Side-chain replacements in a nanobody against V-type ATP synthase subunit F

The starting design is a nanobody modelled with all three binding loops against subunit F of the V-type ATP synthase from Candidatus Desantisbacteria.

Target sequence: MNKVAVIGVESSVLVFKFLNVDVFPVKDARGCVEVLRKIIGKYSIIFIDELFIDEASSLISESDRDIAMTIIPLPLQGRSSGNAVKRIKDFIRKAMGISVS

Starting nanobody sequence: EVQLVESGGGLVQPGGSLRLSCTASGMPIFIIRMGWYRQAPGNQRELAATINRRGSTSYADSVKGRFTISRDKNTVYLQMNSLKPEDTAVYYCHLKAFGRSYRLGDYWGQGTQVTVSS

Co-folded model of the target and the binder:
């Protein structure tokens, strides 16, 4: 079964609970790295708030040698957040062939 | 696919200045970091300067105060002042970014020669 996770600040990721994805709320970049370390390799796709991607990049680089796992930075904060929701839905539809309205 | 095009190298006298530029094309999805590495003959390639998405910079001790890295969207610049013969090297543009396949990768330019000689 293909599994999808979203890591981001709680207020930005709560909406994704209505999609068939696992949501991991964090307070800051350190929390994001800690969660990523625990879940890396357990999901087919991990969406990460782009605010945290710089701090996570070393861990991502170590893990990014297999097409079985994909990590995608998204702008989950502010004005761009509506586009992020749409992009996640579209990606899930394309990659997994499943849609949840 | 991400491609890097470098320019600005050449021959200059000690104390002179050069400005390198590098433009990323092929529409990288998300750039984490851009930078410049250099490789002198007989040496390993070493970091000279880097700049991240937030504009934070880092420099090798050997170039601090003389080199300035800056970025405008997909173009990175290295202003090199007070050049010394020890700065003679091939300078490589470097990009850490997610490409079209959503894989985090390291991308390198072809290198541009900088020669500081009397």
């Amino acid at each position: 079964m293909n599994k999808v996770a979203v890591i981001g600040v709680e207020s930005s990721v709560l909406v994704f609970k209505f999609l068939n994805v696992d949501v991991f709320p964090v307070k800051d970049a350190r929390g994001c790295v800690e969660v990523l370390r625990k879940i890396i390799g357990k999901y087919s796709i991990i969406f990460i708030d782009e605010l945290f991607i710089d701090e996570a990049s070393s861990l991502i680089s170590e893990s990014d040698r297999d097409i079985a796992m994909t990590i995608i930075p998204l702008p989950l904060q502010g004005r761009s957040s509506g586009n992020a929701v749409k992009r996640i839905k579209d990606f899930i539809r394309k990659a997994m062939g499943i849609s949840v309205s | 696919e991400v491609q890097l095009v470098e320019s600005g190298g050449g021959l200059v006298q000690p104390g002179g200045s050069l400005r390198l530029s590098c433009t990323a094309s092929g529409m990288p999805i998300f750039i984490i970091r851009m930078g410049w590495y250099r490789q002198a003959p007989g040496n390993q390639r070493e970091l000279a300067a880097t700049i991240n998405r937030r504009g934070s910079t880092s420099y090798a001790d050997s170039v601090k105060g003389r080199f300035t890295i800056s970025r405008d969207k997909n173009t990175v610049y290295l202003q090199m002042n007070s050049l010394k013969p020890e700065d003679t090297a091939v300078y490589y543009c470097h990009l850490k970014a997610f490409g079209r396949s959503y894989r985090l990768g390291d991308y390198w330019g072809q290198g541009t020669q900088v020669t500081v000689s009397s």

Numbering is sequential along each chain and follows no antibody scheme. The nanobody's CDR1 and CDR3 cover a largely hydrophobic patch that includes target Ile53, Ile60, Ile72 and Pro73, while two CDR2 arginines pair with target Glu50 and Glu55. All structures and effects on binding described here are a model's predictions, and none has been measured. Replacements are always in the nanobody, and each mutant is built on and compared with the current lead, initially the starting design.

The first mutant combines Arg33→Met, Arg53→Asn and Leu104→Phe. Arg33 grazes target Ser57, Arg53 forms a salt bridge with target Glu50, and Leu104 rests on target Ile60 and Ser61 with a backbone hydrogen bond to Asp64. The predicted effect is negative, and no reliable pose emerges. Lost charge or crowding by the phenyl ring could be responsible.

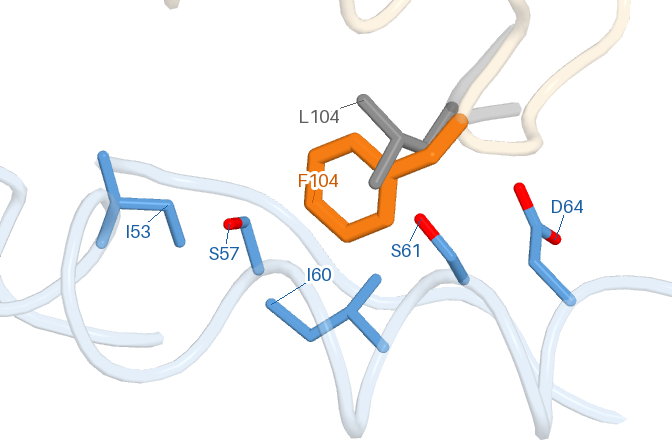
Leu104→Phe overlaid on the earlier pose near target Ile60, Ser61 and Asp64, with the old side chain gray, the new one orange and target residues blue. These views use one predicted model apiece and draw its polar contacts as dashes; the discussion ignores those that don't recur across predictions.

Phe30→Tyr, Ile32→Thr and Phe98→Trp alter three residues surrounding target Ile53. Phe30 also touches target Glu50 and Pro73, Ile32 touches Asp54, and Phe98 touches Ile60 and Pro73. The mutant is predicted to bind worse and cannot be placed with confidence. Added hydroxyls and a larger ring may fit this nonpolar cluster poorly.

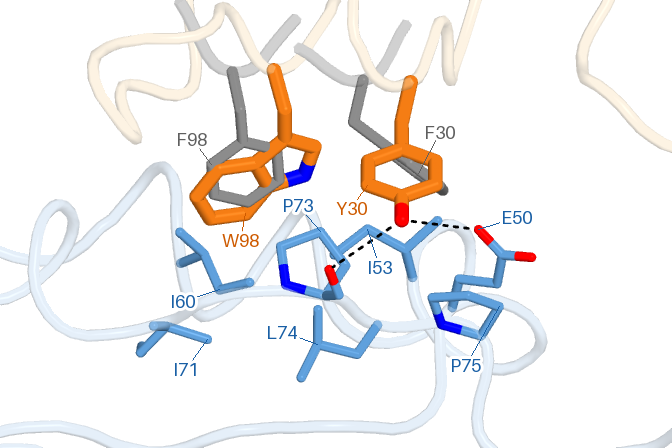
Phe98→Trp and Phe30→Tyr near target Glu50, Ile53, Ile60 and Pro73.

Arg53→Gly and Lys96→Ser shorten the side chains that pair with target Glu50 and hydrogen-bond to target Ser61, respectively. The combination is predicted to be damaging and leaves the pose uncertain. Glycine may loosen CDR2, or the lysine's reach may matter.

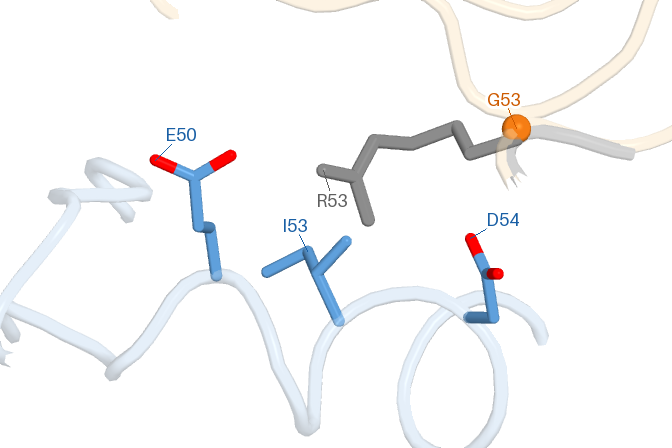
Arg53→Gly overlaid on the earlier pose near target Glu50, Ile53 and Asp54.

Arg53→Ser revisits the partner of target Glu50, together with Ser56→Thr at a position without steady contact. The pair is predicted to be tolerated, with about no change, and is not adopted. Neither new residue holds a contact, and Leu104 loses its hydrogen bond to target Asp64. The Glu50 salt bridge thus appears dispensable, so its loss alone probably does not explain the earlier setbacks.

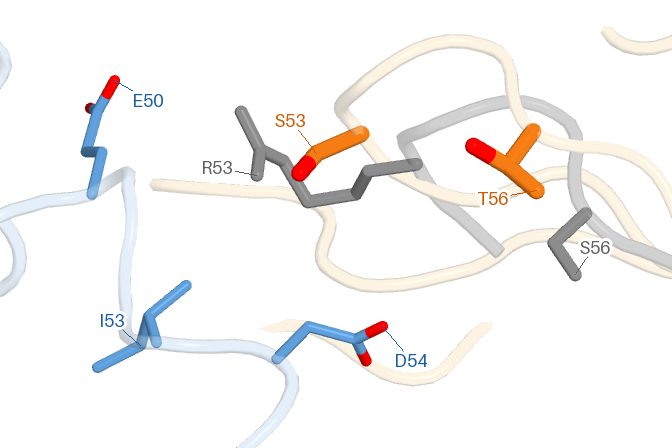
Arg53→Ser and Ser56→Thr near target Glu50, Ile53 and Asp54.

Another mutant carries Arg33→His, Phe98→Tyr and Tyr102→Gly. Arg33 brushes target Ser57, Phe98 sits in the hydrophobic patch, and Tyr102 lies against target Thr70, Ile72 and Phe91. Binding is predicted to be worse, with no dependable pose. Removing the whole ring at position 102 is a plausible cause, though it is not tested alone.

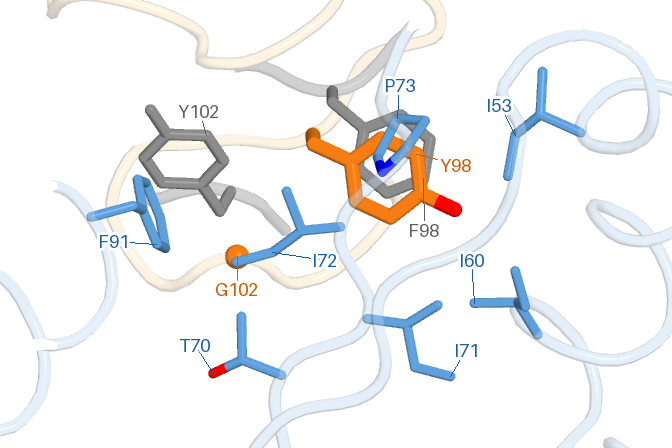
Phe98→Tyr and Tyr102→Gly near target Ile53, Thr70, Ile72 and Phe91.

Ile32→Val trims the residue on target Ile53 and Asp54, while Tyr102→Trp enlarges the ring on target Thr70, Ile72 and Phe91. This is predicted to be advantageous, and the mutant becomes the current lead. Val32 keeps both partners, and Trp102 covers target Thr70, Ile72 and Pro73. Arg33 gains a hydrogen bond to target Ser57, while Leu104 leaves target Ser61. The broad indole may cover the target's strand better, although valine could share the credit.

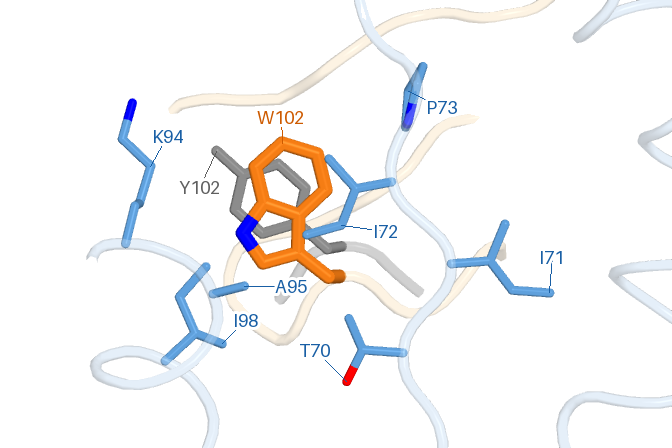
Tyr102→Trp near target Thr70, Ile72 and Pro73.

Val32→Pro changes that same contact with target Ile53 and Asp54, alongside Arg100→Ser and Ser101→Asp at CDR3 positions lacking steady partners. The predicted effect is strongly negative, and the model settles on no pose. Proline may distort CDR1, and the shift toward negative charge may be unfavorable near this acidic surface.

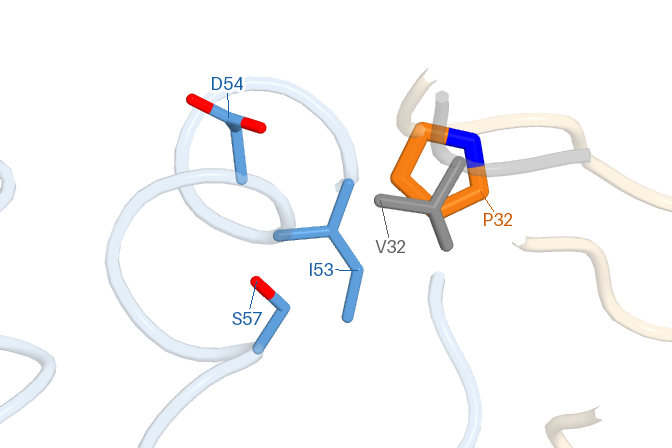
Val32→Pro near target Ile53, Asp54 and Ser57.

Phe30→Ser, Phe98→Leu and Leu104→Glu replace both phenylalanines on target Ile53 and Pro73, and the leucine now on target Ser57 and Ile60. The mutant is predicted to bind far worse and has no credible placement. Losing two rings and putting a carboxylate beside target Ile60 would presumably undo much of the hydrophobic packing.

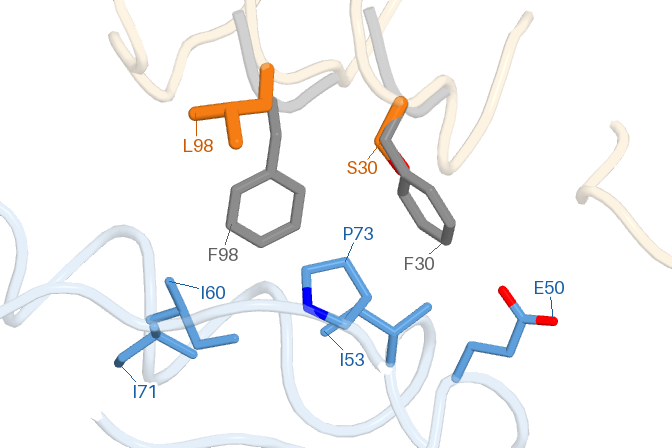
Phe98→Leu and Phe30→Ser overlaid on the earlier pose near target Glu50, Ile53 and Pro73.

Arg53→Ser returns, this time with Thr57→Ile and Gly99→Asn. Of the old residues, only the arginine has a steady partner, target Glu50. The predicted effect is positive, and all three are carried forward in a new lead. Ser53 just grazes target Ile53, and the other two make no lasting contact, so their contacts do not explain the gain. In this lead, Arg33 forms a salt bridge with target Asp54.

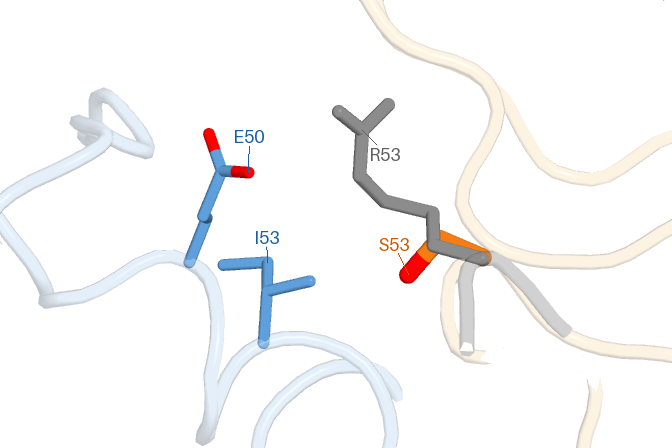
Arg53→Ser near target Glu50 and Ile53.

Arg103→Ile and Asp106→Trp affect CDR3, where Arg103 hydrogen-bonds to the backbone of target Asp64 and Asp106 lightly touches target Ser61. The pair is predicted to be severely damaging. The pose shifts and neither new residue engages the target. Val32 also loses target Ile53, and Leu104 its bond to target Asp64. Isoleucine's side chain cannot donate a hydrogen bond, and the bulky tryptophan may disturb the loop.

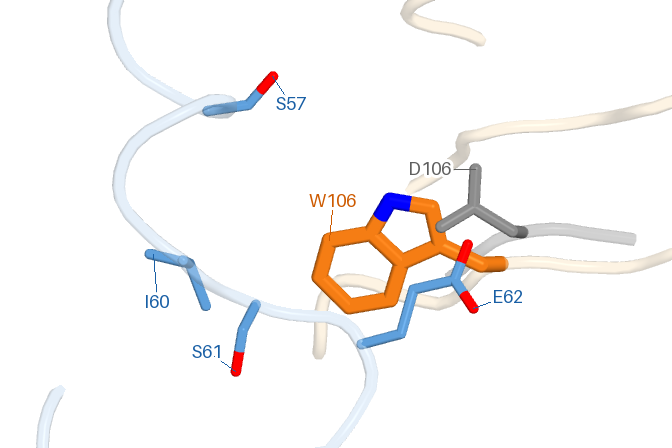
Asp106→Trp near target Ser57, Ile60 and Ser61.

Arg33→Phe and Phe98→Arg exchange residue types between the partner of target Asp54 and the ring on target Ile53 and Pro73. Predicted binding is much worse, and the pose is unresolved. The exchange probably mismatches both sites, offering a ring to a carboxylate and a charge to a nonpolar surface.

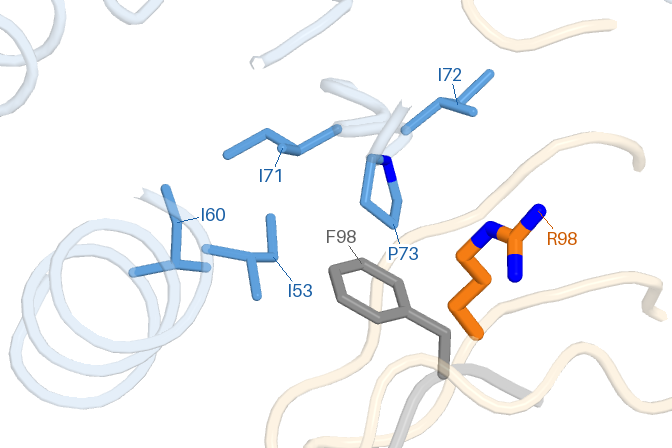
Phe98→Arg near target Ile53, Ile60 and Pro73.

Arg103→Ser and Leu104→Tyr change neighbors that both hydrogen-bond to target Asp64, with Leu104 also resting on target Ser57 and Ile60. The predicted effect is strongly negative, with no trustworthy pose. Serine may be too short to reach the target's backbone, and tyrosine too large for the space against its helix.

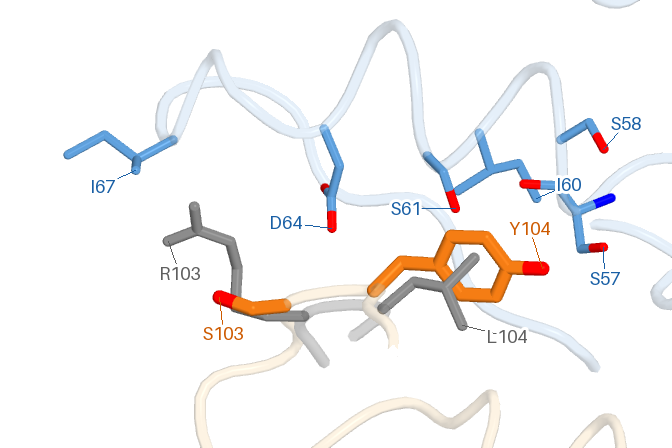
Leu104→Tyr and Arg103→Ser overlaid on the earlier pose near target Ser57, Ile60 and Asp64.

Ile29→Ala in CDR1 and Ser56→Thr in CDR2 involve residues with no steady target contact. The mutant is predicted to bind better and becomes the current lead. The new residues likewise stay clear of the target. Arg103 and Leu104 give up their bonds to target Asp64, and Arg103 now reaches the backbone of target Ile67 and Met69. The benefit may be indirect, through loop shape, but the contacts do not establish a cause.

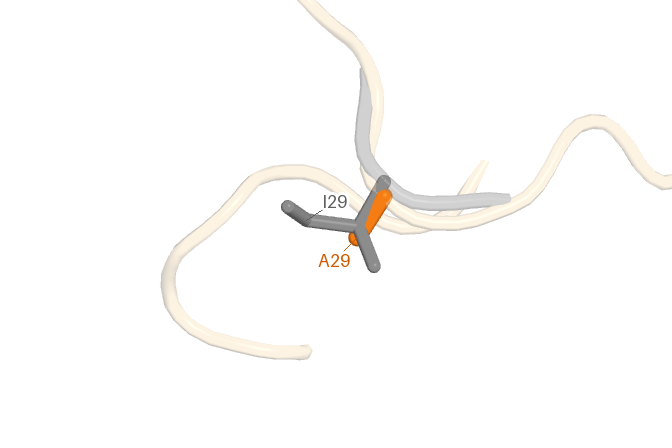
Ile29→Ala, with no target residue close enough to be drawn.

Arg54→Leu is paired with Arg103→Ser. Arg54 lies against target Leu51, hydrogen-bonds to its backbone and forms a salt bridge with Glu55, while Arg103 holds target Ile67 and Met69. The pair is predicted to be highly damaging. The nanobody adopts a different pose, with Leu54 on target Ile53 and Pro73 and Ser103 unengaged. The two arginines may therefore fix the orientation from separate sides of the patch.

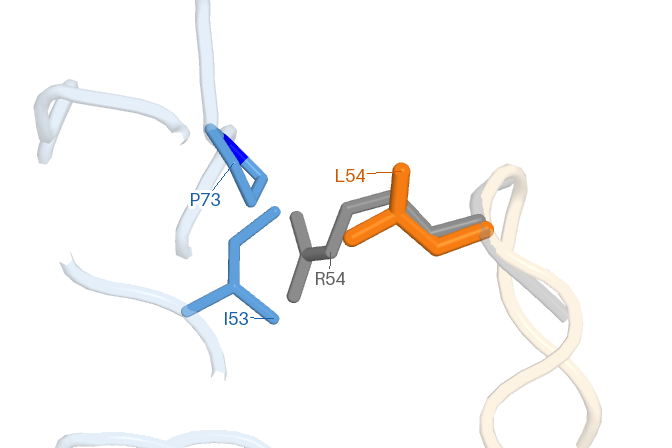
Arg54→Leu near target Ile53 and Pro73, with the old binder overlaid on the new pose.

Arg33→Lys, Arg54→Gln and Phe98→Asp replace the salt-bridge partners of target Asp54 and Glu55 and the ring on target Ile53 and Pro73. The mutant is predicted to bind far worse, and no convincing pose is found. Lysine keeps its charge, but glutamine cannot form a salt bridge, and aspartate is probably costly to bury in the patch.

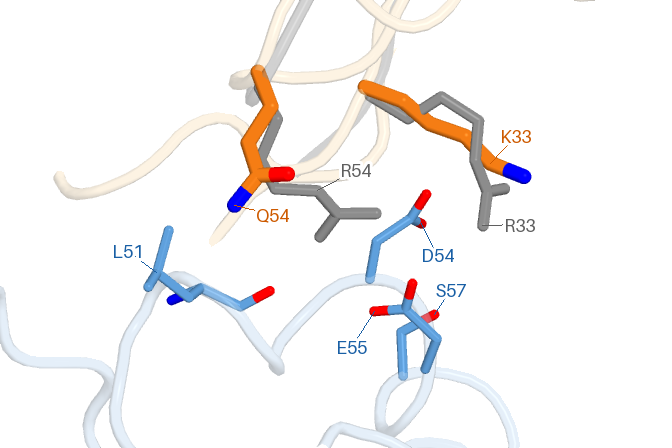
Arg54→Gln and Arg33→Lys overlaid on the earlier pose near target Leu51, Asp54 and Glu55.

Arg33→Asn, Arg103→Tyr and Leu104→Thr alter the contacts with target Asp54, with Ile67 and Met69, and with Ser57 and Ile60, respectively. A large negative effect is predicted, and the placement is again uncertain. Two positive charges and some nonpolar surface disappear together, and any of these losses could contribute.

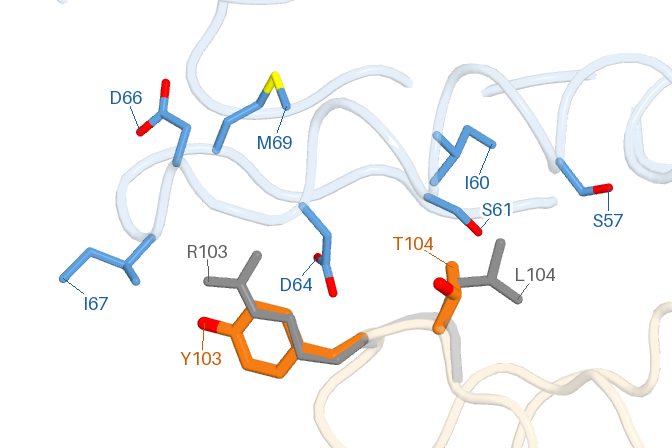
Leu104→Thr and Arg103→Tyr overlaid on the earlier pose near target Ser57, Ile60, Ile67 and Met69.

Arg54→Leu is also combined with Lys96→Gly and Phe98→Tyr. Arg54 holds target Leu51 and Glu55, Lys96 skims target Ser57 and Ser61, and Phe98 covers target Ile53 and Pro73. Binding is predicted to be much worse. In a shifted pose, Leu54 and Gly96 lack steady contacts and Trp102 loses target Thr70. Tyr98 keeps the ring's packing and adds a hydrogen bond to the backbone of target Ile71, so the loss more likely stems from position 54 or 96.

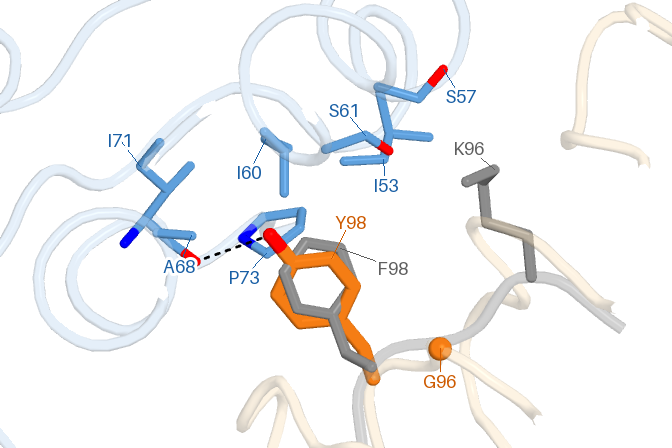
Phe98→Tyr and Lys96→Gly near target Ile53, Ser61, Ile71 and Pro73.

The best design overall carries Ile29→Ala, Ile32→Val, Arg53→Ser, Ser56→Thr, Thr57→Ile, Gly99→Asn and Tyr102→Trp. It is predicted to bind far better than the starting design, although its modelled interface is only moderately confident.

Final nanobody sequence: EVQLVESGGGLVQPGGSLRLSCTASGMPAFIVRMGWYRQAPGNQRELAATINSRGTISYADSVKGRFTISRDKNTVYLQMNSLKPEDTAVYYCHLKAFNRSWRLGDYWGQGTQVTVSS

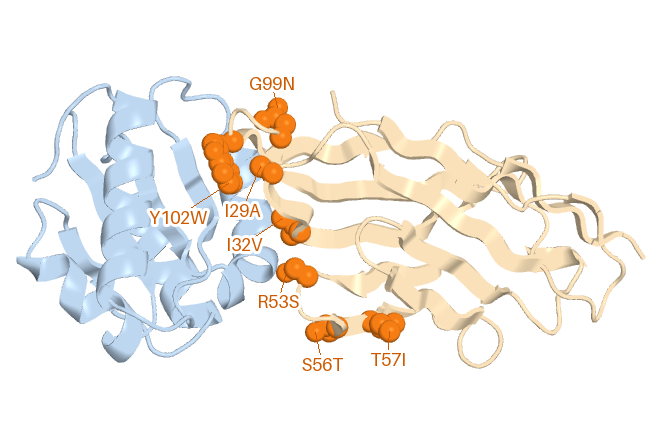
The whole final complex, with the target pale blue, the nanobody pale orange and side chains that differ from the start as orange spheres.

For this target, the predictions favor a hydrophobic center with polar anchors around it. The center takes aromatic rings from the nanobody's Phe30 and Phe98 on target Ile53 and Pro73, and a broad ring from Trp102 on target Thr70, Ile72, Pro73 and Phe91. Aliphatic side chains complete it, with Val32 on target Ile53 and Asp54, and Leu104 on target Ser57 and Ile60. At the rim, Arg33 and Asn52 engage target Asp54, Arg54 engages target Leu51 and Glu55, and Arg103 reaches the backbone of target Ile67 and Met69. Serine suffices at nanobody position 53, where the salt bridge to target Glu50 appears unnecessary.

The predictions disfavor charged or small polar residues in the center, proline at position 32, aromatic bulk at 104, and removal of the arginines at 33, 54 or 103. Because every mutant carries several replacements, these preferences are inferences from combinations, and no single replacement has a separately established effect.